# Fitting a nanobody to the helix and strand of myelin P2

Near the end of a helix in myelin P2, a lipid-binding protein of peripheral nerve myelin, sits a leucine that three side chains of the starting nanobody closed around. This ranked series of variants explored that site and a neighboring strand, with each variant built on the running best and compared with it. All structures and effects on binding were computed predictions, and none was measured.

Target sequence: MSNKFLGTWKLTSSENFDEYMKALGVGLGTRSLGNLAGPTVIISKSGDVITIRTESGFKNTEISFKLGQEFEETTADNRKTKSTVTLAGGKLNQVQKWNGNETTIKRELVDGKMVVECSMASVVCTRIYEQV

Starting nanobody: EVQLVESGGGLVQPGGSLRLSCAASGFTLSSYQISWVRQAPGKGLEWIGRIDEDGSTEFNPSLQSLVTISRDNSKNTLYLQMNSLRAEDTATYYCARLDPKGGFRVYWGQGTTVTVSS

Predicted starting complex, target first:
Amino acid sequence: MSNKFLGTWKLTSSENFDEYMKALGVGLGTRSLGNLAGPTVIISKSGDVITIRTESGFKNTEISFKLGQEFEETTADNRKTKSTVTLAGGKLNQVQKWNGNETTIKRELVDGKMVVECSMASVVCTRIYEQV
Amino acid sequence: EVQLVESGGGLVQPGGSLRLSCAASGFTLSSYQISWVRQAPGKGLEWIGRIDEDGSTEFNPSLQSLVTISRDNSKNTLYLQMNSLRAEDTATYYCARLDPKGGFRVYWGQGTTVTVSS
Repeated sequence: MSNKFLGTWKLTSSENFDEYMKALGVGLGTRSLGNLAGPTVIISKSGDVITIRTESGFKNTEISFKLGQEFEETTADNRKTKSTVTLAGGKLNQVQKWNGNETTIKRELVDGKMVVECSMASVVCTRIYEQV
Repeated sequence: EVQLVESGGGLVQPGGSLRLSCAASGFTLSSYQISWVRQAPGKGLEWIGRIDEDGSTEFNPSLQSLVTISRDNSKNTLYLQMNSLRAEDTATYYCARLDPKGGFRVYWGQGTTVTVSS
């Protein structure tokens, strides 16, 4: 993995996140908590294992994986997914699959910021994090 | 310094009513969206509702008939009125303000505890 993603990242911009959560089937109450969240994302690596921890003061999540190897994930909105993360073209690409559905989460560094693009069906959400 | 201080919690009998207060300092309450959120012992957070800058409100549909949110701008204070309380409404209640311009900072109060018990 590129060492550029390692570190502690704070959310500074979010567009279309409510619509993305609606596309995932997330109810109003949980979406409202999600929209209140100003999460910090901590990305670390130990050997071949990458860990992405999200801390929001409401709910903390953590995933640990090896690139290209499918793992089981329970998401913050309680979906149980089969997930795979790959690194291609400097982008960290995550796919979550559950019940015949699929969503993608792509992370890219642009001008020292982590730009996260979440896609579900025709809905695209962009969230930007700055290193702290 | 931005502060939110909840008060008005305590012991209440089932079927009773309670009004919680959220006193704001360091900012003008009507300039922000403010939410009420609760956490029952051993459970996750549950969003109750929100009041917007213009005074309009939105509520969790599961709680909508039991709660109202109001604001007194002269006291810079937000209220949560709860009616027909049940044991499952036992929780710590918080008010929260999101700052969308300041790096998505969320300001929380320390909470006030409501216990519904006979």

Residues are numbered sequentially along each chain, without an antibody numbering scheme. The target's leucine was Leu36, and its partners were the binder's Ser35 in CDR1 and Leu98 and Val106 in CDR3. The framework residues Val37, Leu45, Trp47 and Trp108, with Glu58 of CDR2, covered the target's Leu28, Gly29, Ser32, Leu33 and Phe58. Phe104 of CDR3 lay along the target strand from Leu11 to Ser14.

## CDR3 against the strand

The first variant, Phe104Ser, was predicted to be helpful and became the running best. The binder's aromatic ring had covered the target's Leu11 through Ser14, whereas the small, polar serine only grazed Thr12. The contacts did not explain why giving up that surface helped.

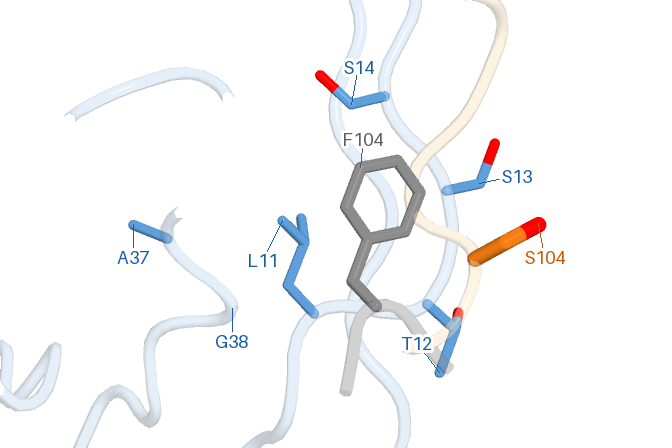
Phe104Ser beside the target's Leu11 to Ser14, Ala37 and Gly38, with the old side chain gray, the new one orange and target residues blue. Here and below, any dashes link polar atoms that lie close in one sampled model; the text goes by what most predictions agree on, which may be fewer bonds.

## Around the target's Leu36

Val106Leu, in CDR3, was expected to reduce affinity sharply. Valine had rested against the target's Leu36, and with leucine the nanobody could not be placed reliably. Both side chains are hydrophobic, so leucine's shape may have been the difficulty. Valine stayed.

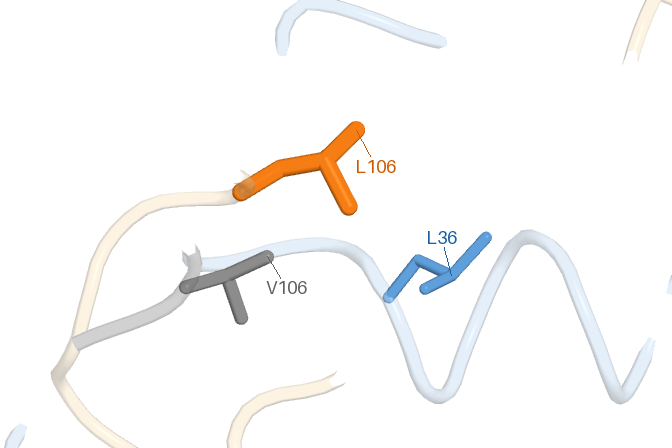
Val106Leu next to the target's Leu36.

The combination of Ser35Val, Gly103Thr and Val106Trp was computed to be strongly unfavorable. In the running best, the binder's Ser35 brushed the target's Leu36, Val106 sat against it, and Gly103 skimmed the strand from Thr12 to Ser14. All three mutations added bulk, and no dependable binding arrangement emerged. Crowding was plausible, though this variant could not show where.

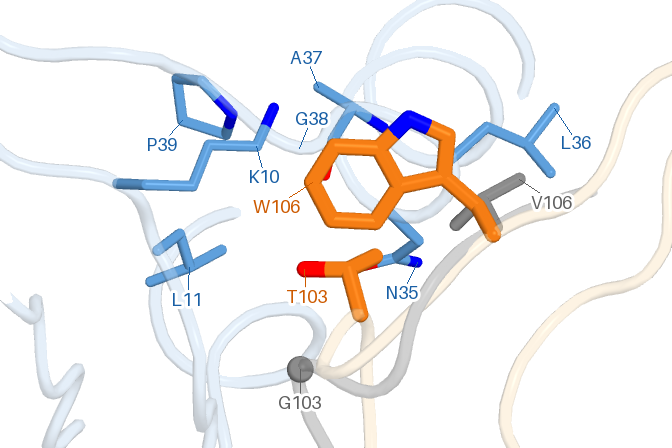
Val106Trp and Gly103Thr laid onto the earlier design's pose, near the target's Lys10, Leu11 and Asn35 to Pro39.

On its own, Ser35Val was predicted to be very harmful. The serine's light contact with the target's Leu36 gave way to an uncertain complex, so this CDR1 mutation was enough for a large loss without the other two. Valine would seem a natural partner for leucine, but the position may need serine's small size or its hydroxyl.

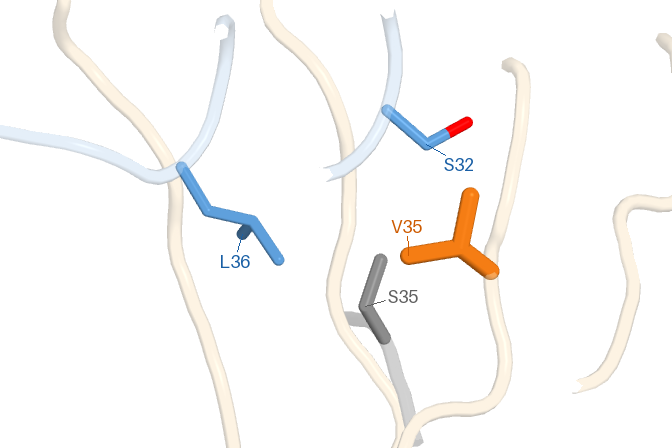
Ser35Val with the target's Ser32 and Leu36.

Val106Gly was predicted to be harmless, ranking about level with the running best, which kept its valine. Side-chain packing on the target's Leu36 was replaced by a hydrogen bond between the two backbones. The binder's Ala96 also reached Leu36, and its Arg105 met the target's Gly38. These gains may have offset the missing side chain.

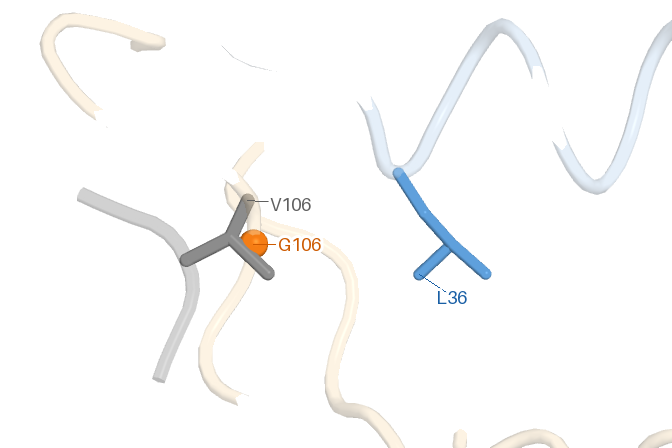
Val106Gly beside the target's Leu36.

## The CDR loops between helix and strand

Together, Ser35Glu, Gly102Ser, Gly103Ser and Val106Ile were expected to reduce affinity, and they were dropped. The binder's two glycines had lightly touched the target strand, while Ser35 and Val106 faced Leu36. The new complex was too uncertain for its contacts to be read. A charge near the leucine or a less flexible CDR3 could each have contributed.

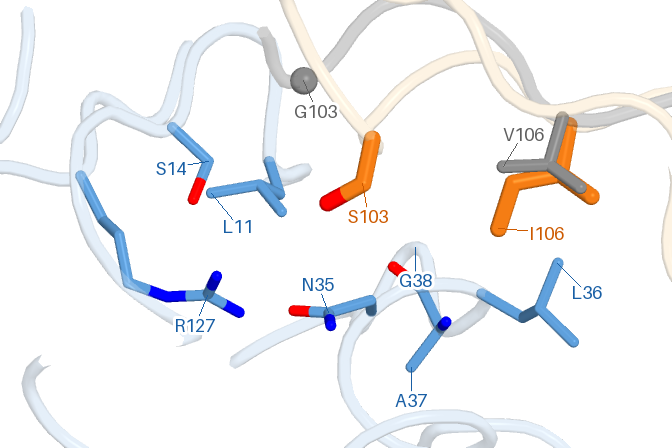
Gly103Ser and Val106Ile overlaid on the earlier design's pose, with the target's Leu11, Ser14, Asn35 to Gly38 and Arg127.

The single CDR3 mutation Lys101Phe was computed to be highly unfavorable. Lysine had made only glancing contact with the target's Ser14, yet the variant had no trustworthy placement. So slight a contact did not explain the loss, although exchanging a charge for an aromatic ring might have altered the loop's shape.

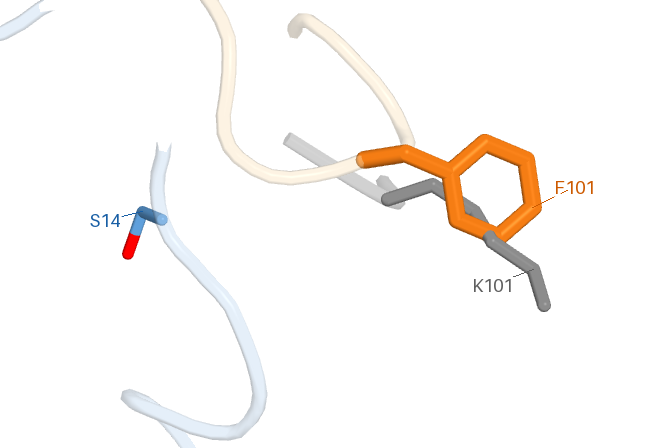
Lys101Phe laid onto the earlier design's pose, near the target's Ser14.

Phe59Gln with Leu98Met was computed to be roughly neutral, and neither was carried forward. In CDR2, glutamine grazed the target's Leu28 just as phenylalanine had. In CDR3, methionine preserved the packing against the target's Leu36, as might be expected of a flexible hydrophobic residue close to leucine in size.

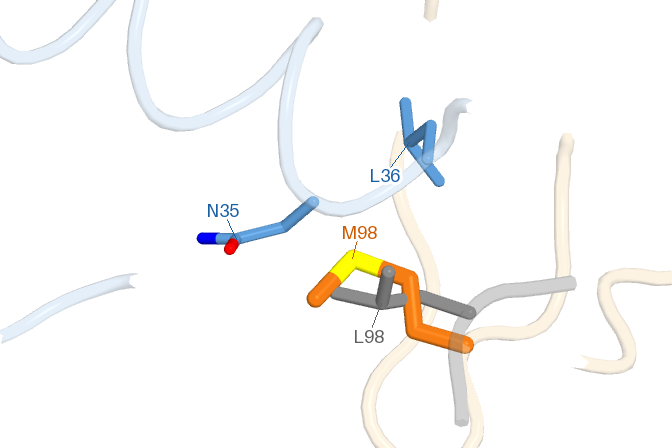
Leu98Met beside the target's Asn35 and Leu36.

A variant carrying Ser35Trp, Leu98Ile and Gly103Trp was predicted to be severely harmful. The binder's Ser35 and Leu98 had bordered the target's Leu36, and Gly103 had lain lightly along the strand. No reliable complex remained. Two tryptophans in place of very small residues may not have fitted, though their effects could not be separated from the isoleucine's.

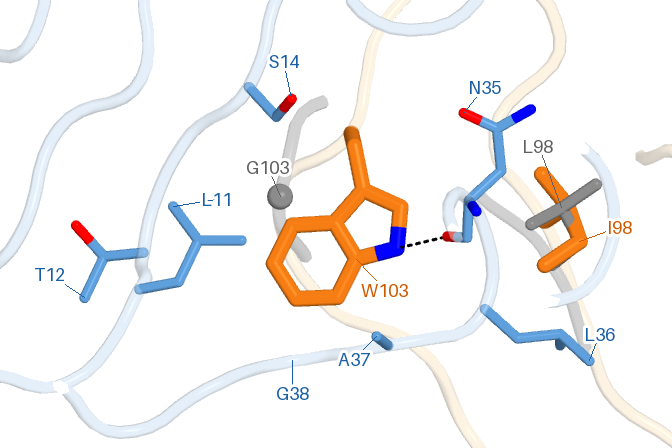
Gly103Trp and Leu98Ile with the target's Leu11, Thr12, Ser14 and Asn35 to Gly38.

Leu98Ala paired with Val106Gln was expected to enhance affinity, and both joined Ser104 in the running best. Alanine still contacted the target's Leu36, glutamine reached both Leu36 and Ala37, and the binder's Ala96 now met Leu36 too. Trimming position 98 may have let the helix settle closer or made room for a longer residue at 106. Neither mutation was tested alone.

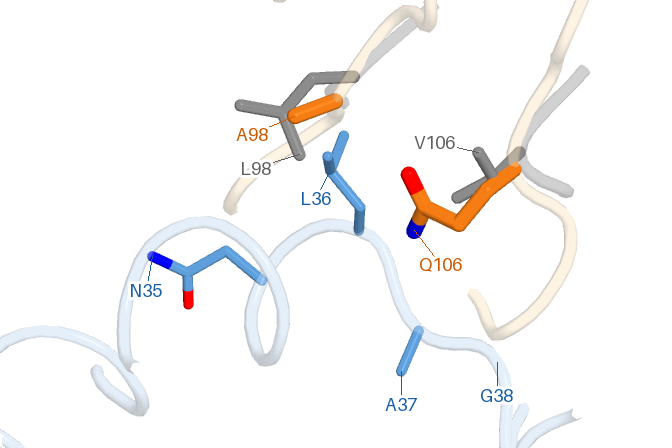
Val106Gln and Leu98Ala around the target's Asn35 to Gly38.

## The CDR3 tip and the strand backbone

Phe59Met, Lys101Asn and Gly102Ile were computed to be unfavorable as a group. The binder's position 59 lost its faint contact with the target's Leu28, and Asn101 brushed Ser14 much as lysine had. Ile102 gained a backbone hydrogen bond with Ser14, but that did not earn the variant a place. Losing glycine's flexibility may have carried a cost.

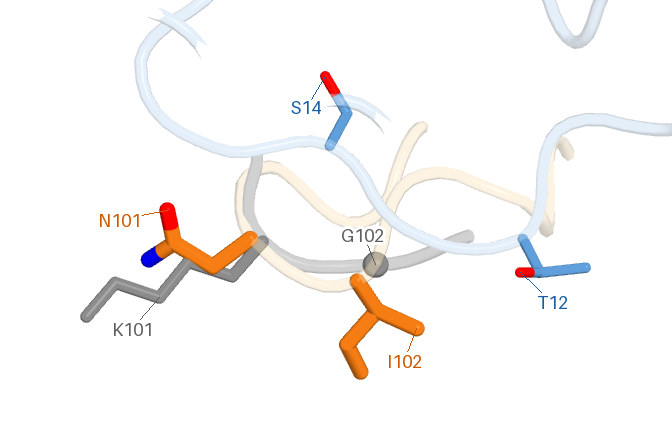
Gly102Ile and Lys101Asn near the target's Thr12 and Ser14.

The next variant, with Gly103Asp, Ser104Trp and Gln106Val, was predicted to be harmful. In the running best, Ser104 by now lay against the target's Leu11 and Thr12 and hydrogen-bonded to the Leu11 backbone. Tryptophan extended the packing to Ser14 but lost that bonding, and Asp103 found no lasting partner. Val106 kept the target's Leu36 but not Ala37, while the binder's Ala96 lost Leu36. The added ring apparently did not repay these losses.

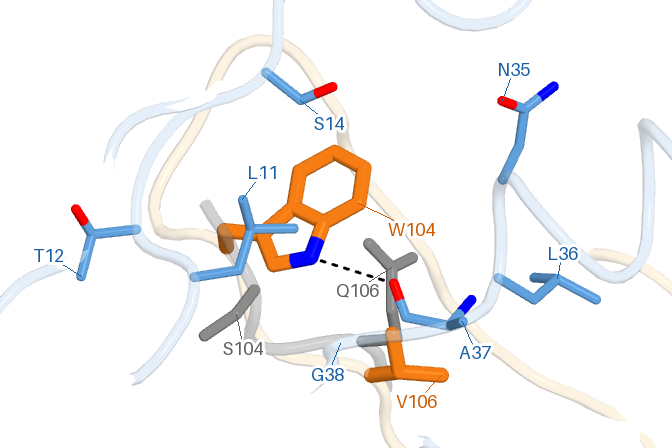
Ser104Trp and Gln106Val with the target's Leu11, Thr12, Ser14 and Asn35 to Gly38.

Combining Arg50Lys, Gly102Glu and Arg105Leu was expected to reduce affinity greatly. Arg50 in CDR2 had grazed the target's Leu28 and Ser32, and Gly102 had grazed Ser14, but neither replacement held a contact. Position 105 had no steady partner before or after, and the binder's Trp108 gained packing against the target's Phe58. These modest changes left the size of the loss unexplained.

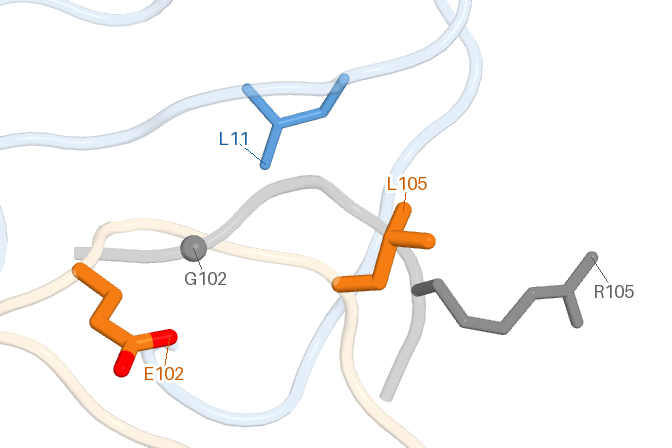
Gly102Glu and Arg105Leu with the target's Leu11.

Asp54Gly, Gly103Glu, Ser104Phe and Gln106Val were computed to be favorable together and formed the new running best. The restored Phe104 spread over the target's Leu11 to Ser14, Ala37 and Gly38, and its backbone bonded to Thr12, where serine had bonded to Leu11. The binder's Arg50 gained a hydrogen bond to the target's Ser32. Val106 kept Leu36, Glu103 only brushed Thr12, and position 54 in CDR2 still had no stable contact.

Removing the same phenylalanine had earlier been predicted to help, so its value probably depended on its surroundings, which now included Ala98.

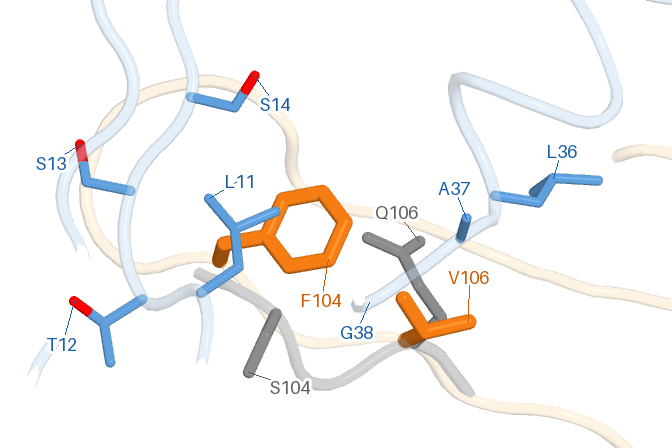
Ser104Phe and Gln106Val, with the old binder laid onto the new pose, beside the target's Leu11 to Ser14 and Leu36 to Gly38.

Phe104Asn alone was predicted to be harmful and was not kept. Asparagine held no persistent contact, losing both the ring's broad packing and the backbone bond to the target's Thr12. In this version of the loop, a hydrophobic side chain may have helped hold the backbone against the strand.

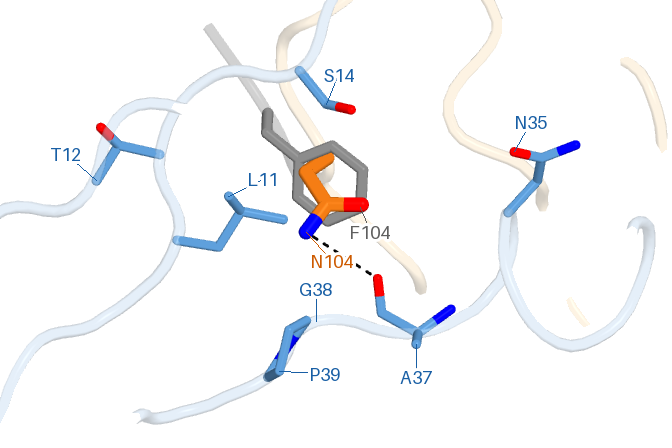
Phe104Asn among the target's Leu11, Thr12, Ser14, Asn35 and Ala37 to Pro39.

Pro100Asn, Glu103Arg and Phe104Leu were jointly expected to enhance affinity, and all three entered the running best. Where proline had only skimmed the target's Ser14, asparagine rested against it and hydrogen-bonded to its backbone. Arg103 lay against Thr12 and formed a salt bridge with the target's Glu130, which a negatively charged glutamate could not do.

Leu104 covered less surface than phenylalanine but retained the target's Leu11 and Thr12, including the backbone bond, and the binder's Ser35 sat more firmly on Leu36. The added polar pairings offered a plausible reason for the gain, though no single mutation could be credited.

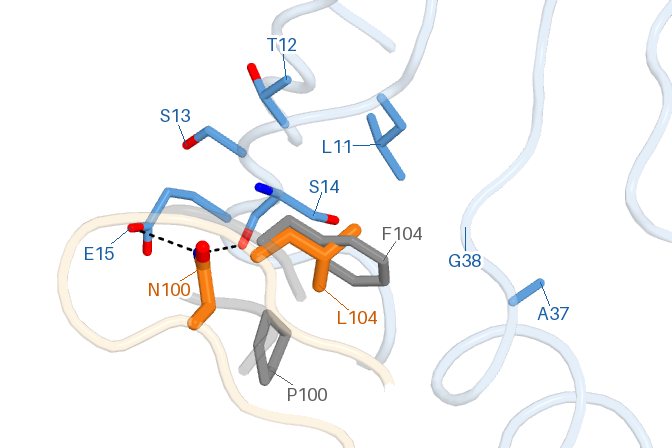
Phe104Leu and Pro100Asn along the target's Leu11 to Glu15, with Ala37 and Gly38.

## The helix face from Leu28 to Leu36

Ser35Met, Arg50Leu, Asn100Lys and Val106Thr were computed to be strongly unfavorable. The nanobody shifted on the target, with Met35 meeting Ser32 instead of Leu36 and Leu50 trading the Ser32 hydrogen bond for contact with Leu28. Lys100 lost Ser14. Thr106 pressed on Leu36 more than valine had, but the binder's Leu45, Ala98 and Arg103 lost their packing against Leu33, Leu36 and Thr12, respectively. The replaced polar residues may have helped set the binder's orientation.

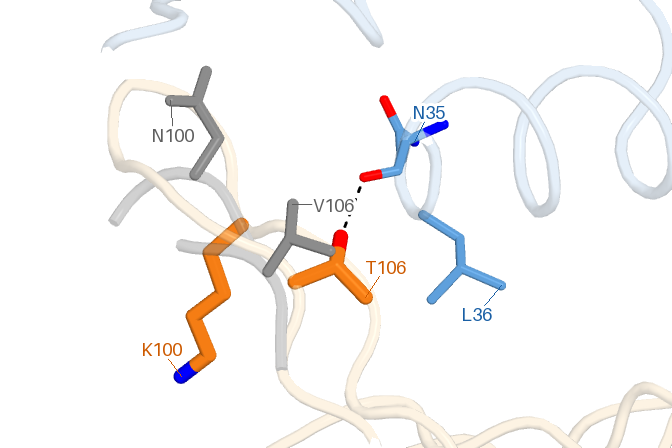
Val106Thr and Asn100Lys, with the old binder laid onto the new pose, near the target's Asn35 and Leu36.

## The whole interface

The best design overall was the variant that introduced Pro100Asn, Glu103Arg and Phe104Leu. Relative to the start, it carried Asp54Gly, Leu98Ala, Pro100Asn, Gly103Arg and Phe104Leu. It was computed to be far more favorable than the starting nanobody, and its interface was predicted with confidence.

Final nanobody: EVQLVESGGGLVQPGGSLRLSCAASGFTLSSYQISWVRQAPGKGLEWIGRIDEGGSTEFNPSLQSLVTISRDNSKNTLYLQMNSLRAEDTATYYCARADNKGRLRVYWGQGTTVTVSS

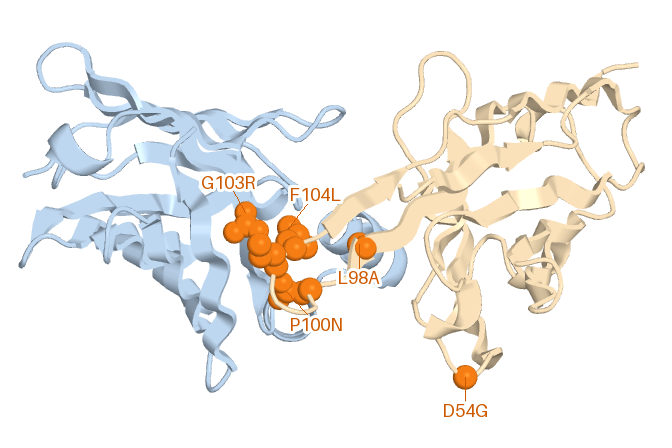
The final complex, with the target pale blue, the binder pale orange and side chains that differ from the start as orange spheres.

On the target's helix, the predictions favored a largely hydrophobic surface. The binder's Val37, Leu45 and Trp47, which were never varied, covered Leu33 and its neighbors, while Glu58 met Leu28 and Arg50 hydrogen-bonded to Ser32. The target's Leu36 was best accommodated by small binder residues: Ser35, Ala96 and Ala98.

Along the strand, the predictions favored backbone hydrogen bonds supported by packing and complementary charge. In the best design, that meant a polar Asn100 at the target's Ser14, a positive Arg103 near Glu130, and a hydrophobic Leu104 over Leu11 and Thr12. The preferred residue at 104 appeared to vary with the rest of the loop.

The predictions argued against valine at binder position 35, phenylalanine at 101 and leucine at 106, although 106 accepted valine, glycine or, alongside Ala98, glutamine. Every variant that replaced Ser35, Arg50 or Gly102, or introduced a tryptophan, also ranked lower. Most of those carried several mutations, so they suggested caution at these positions without establishing a rule for each.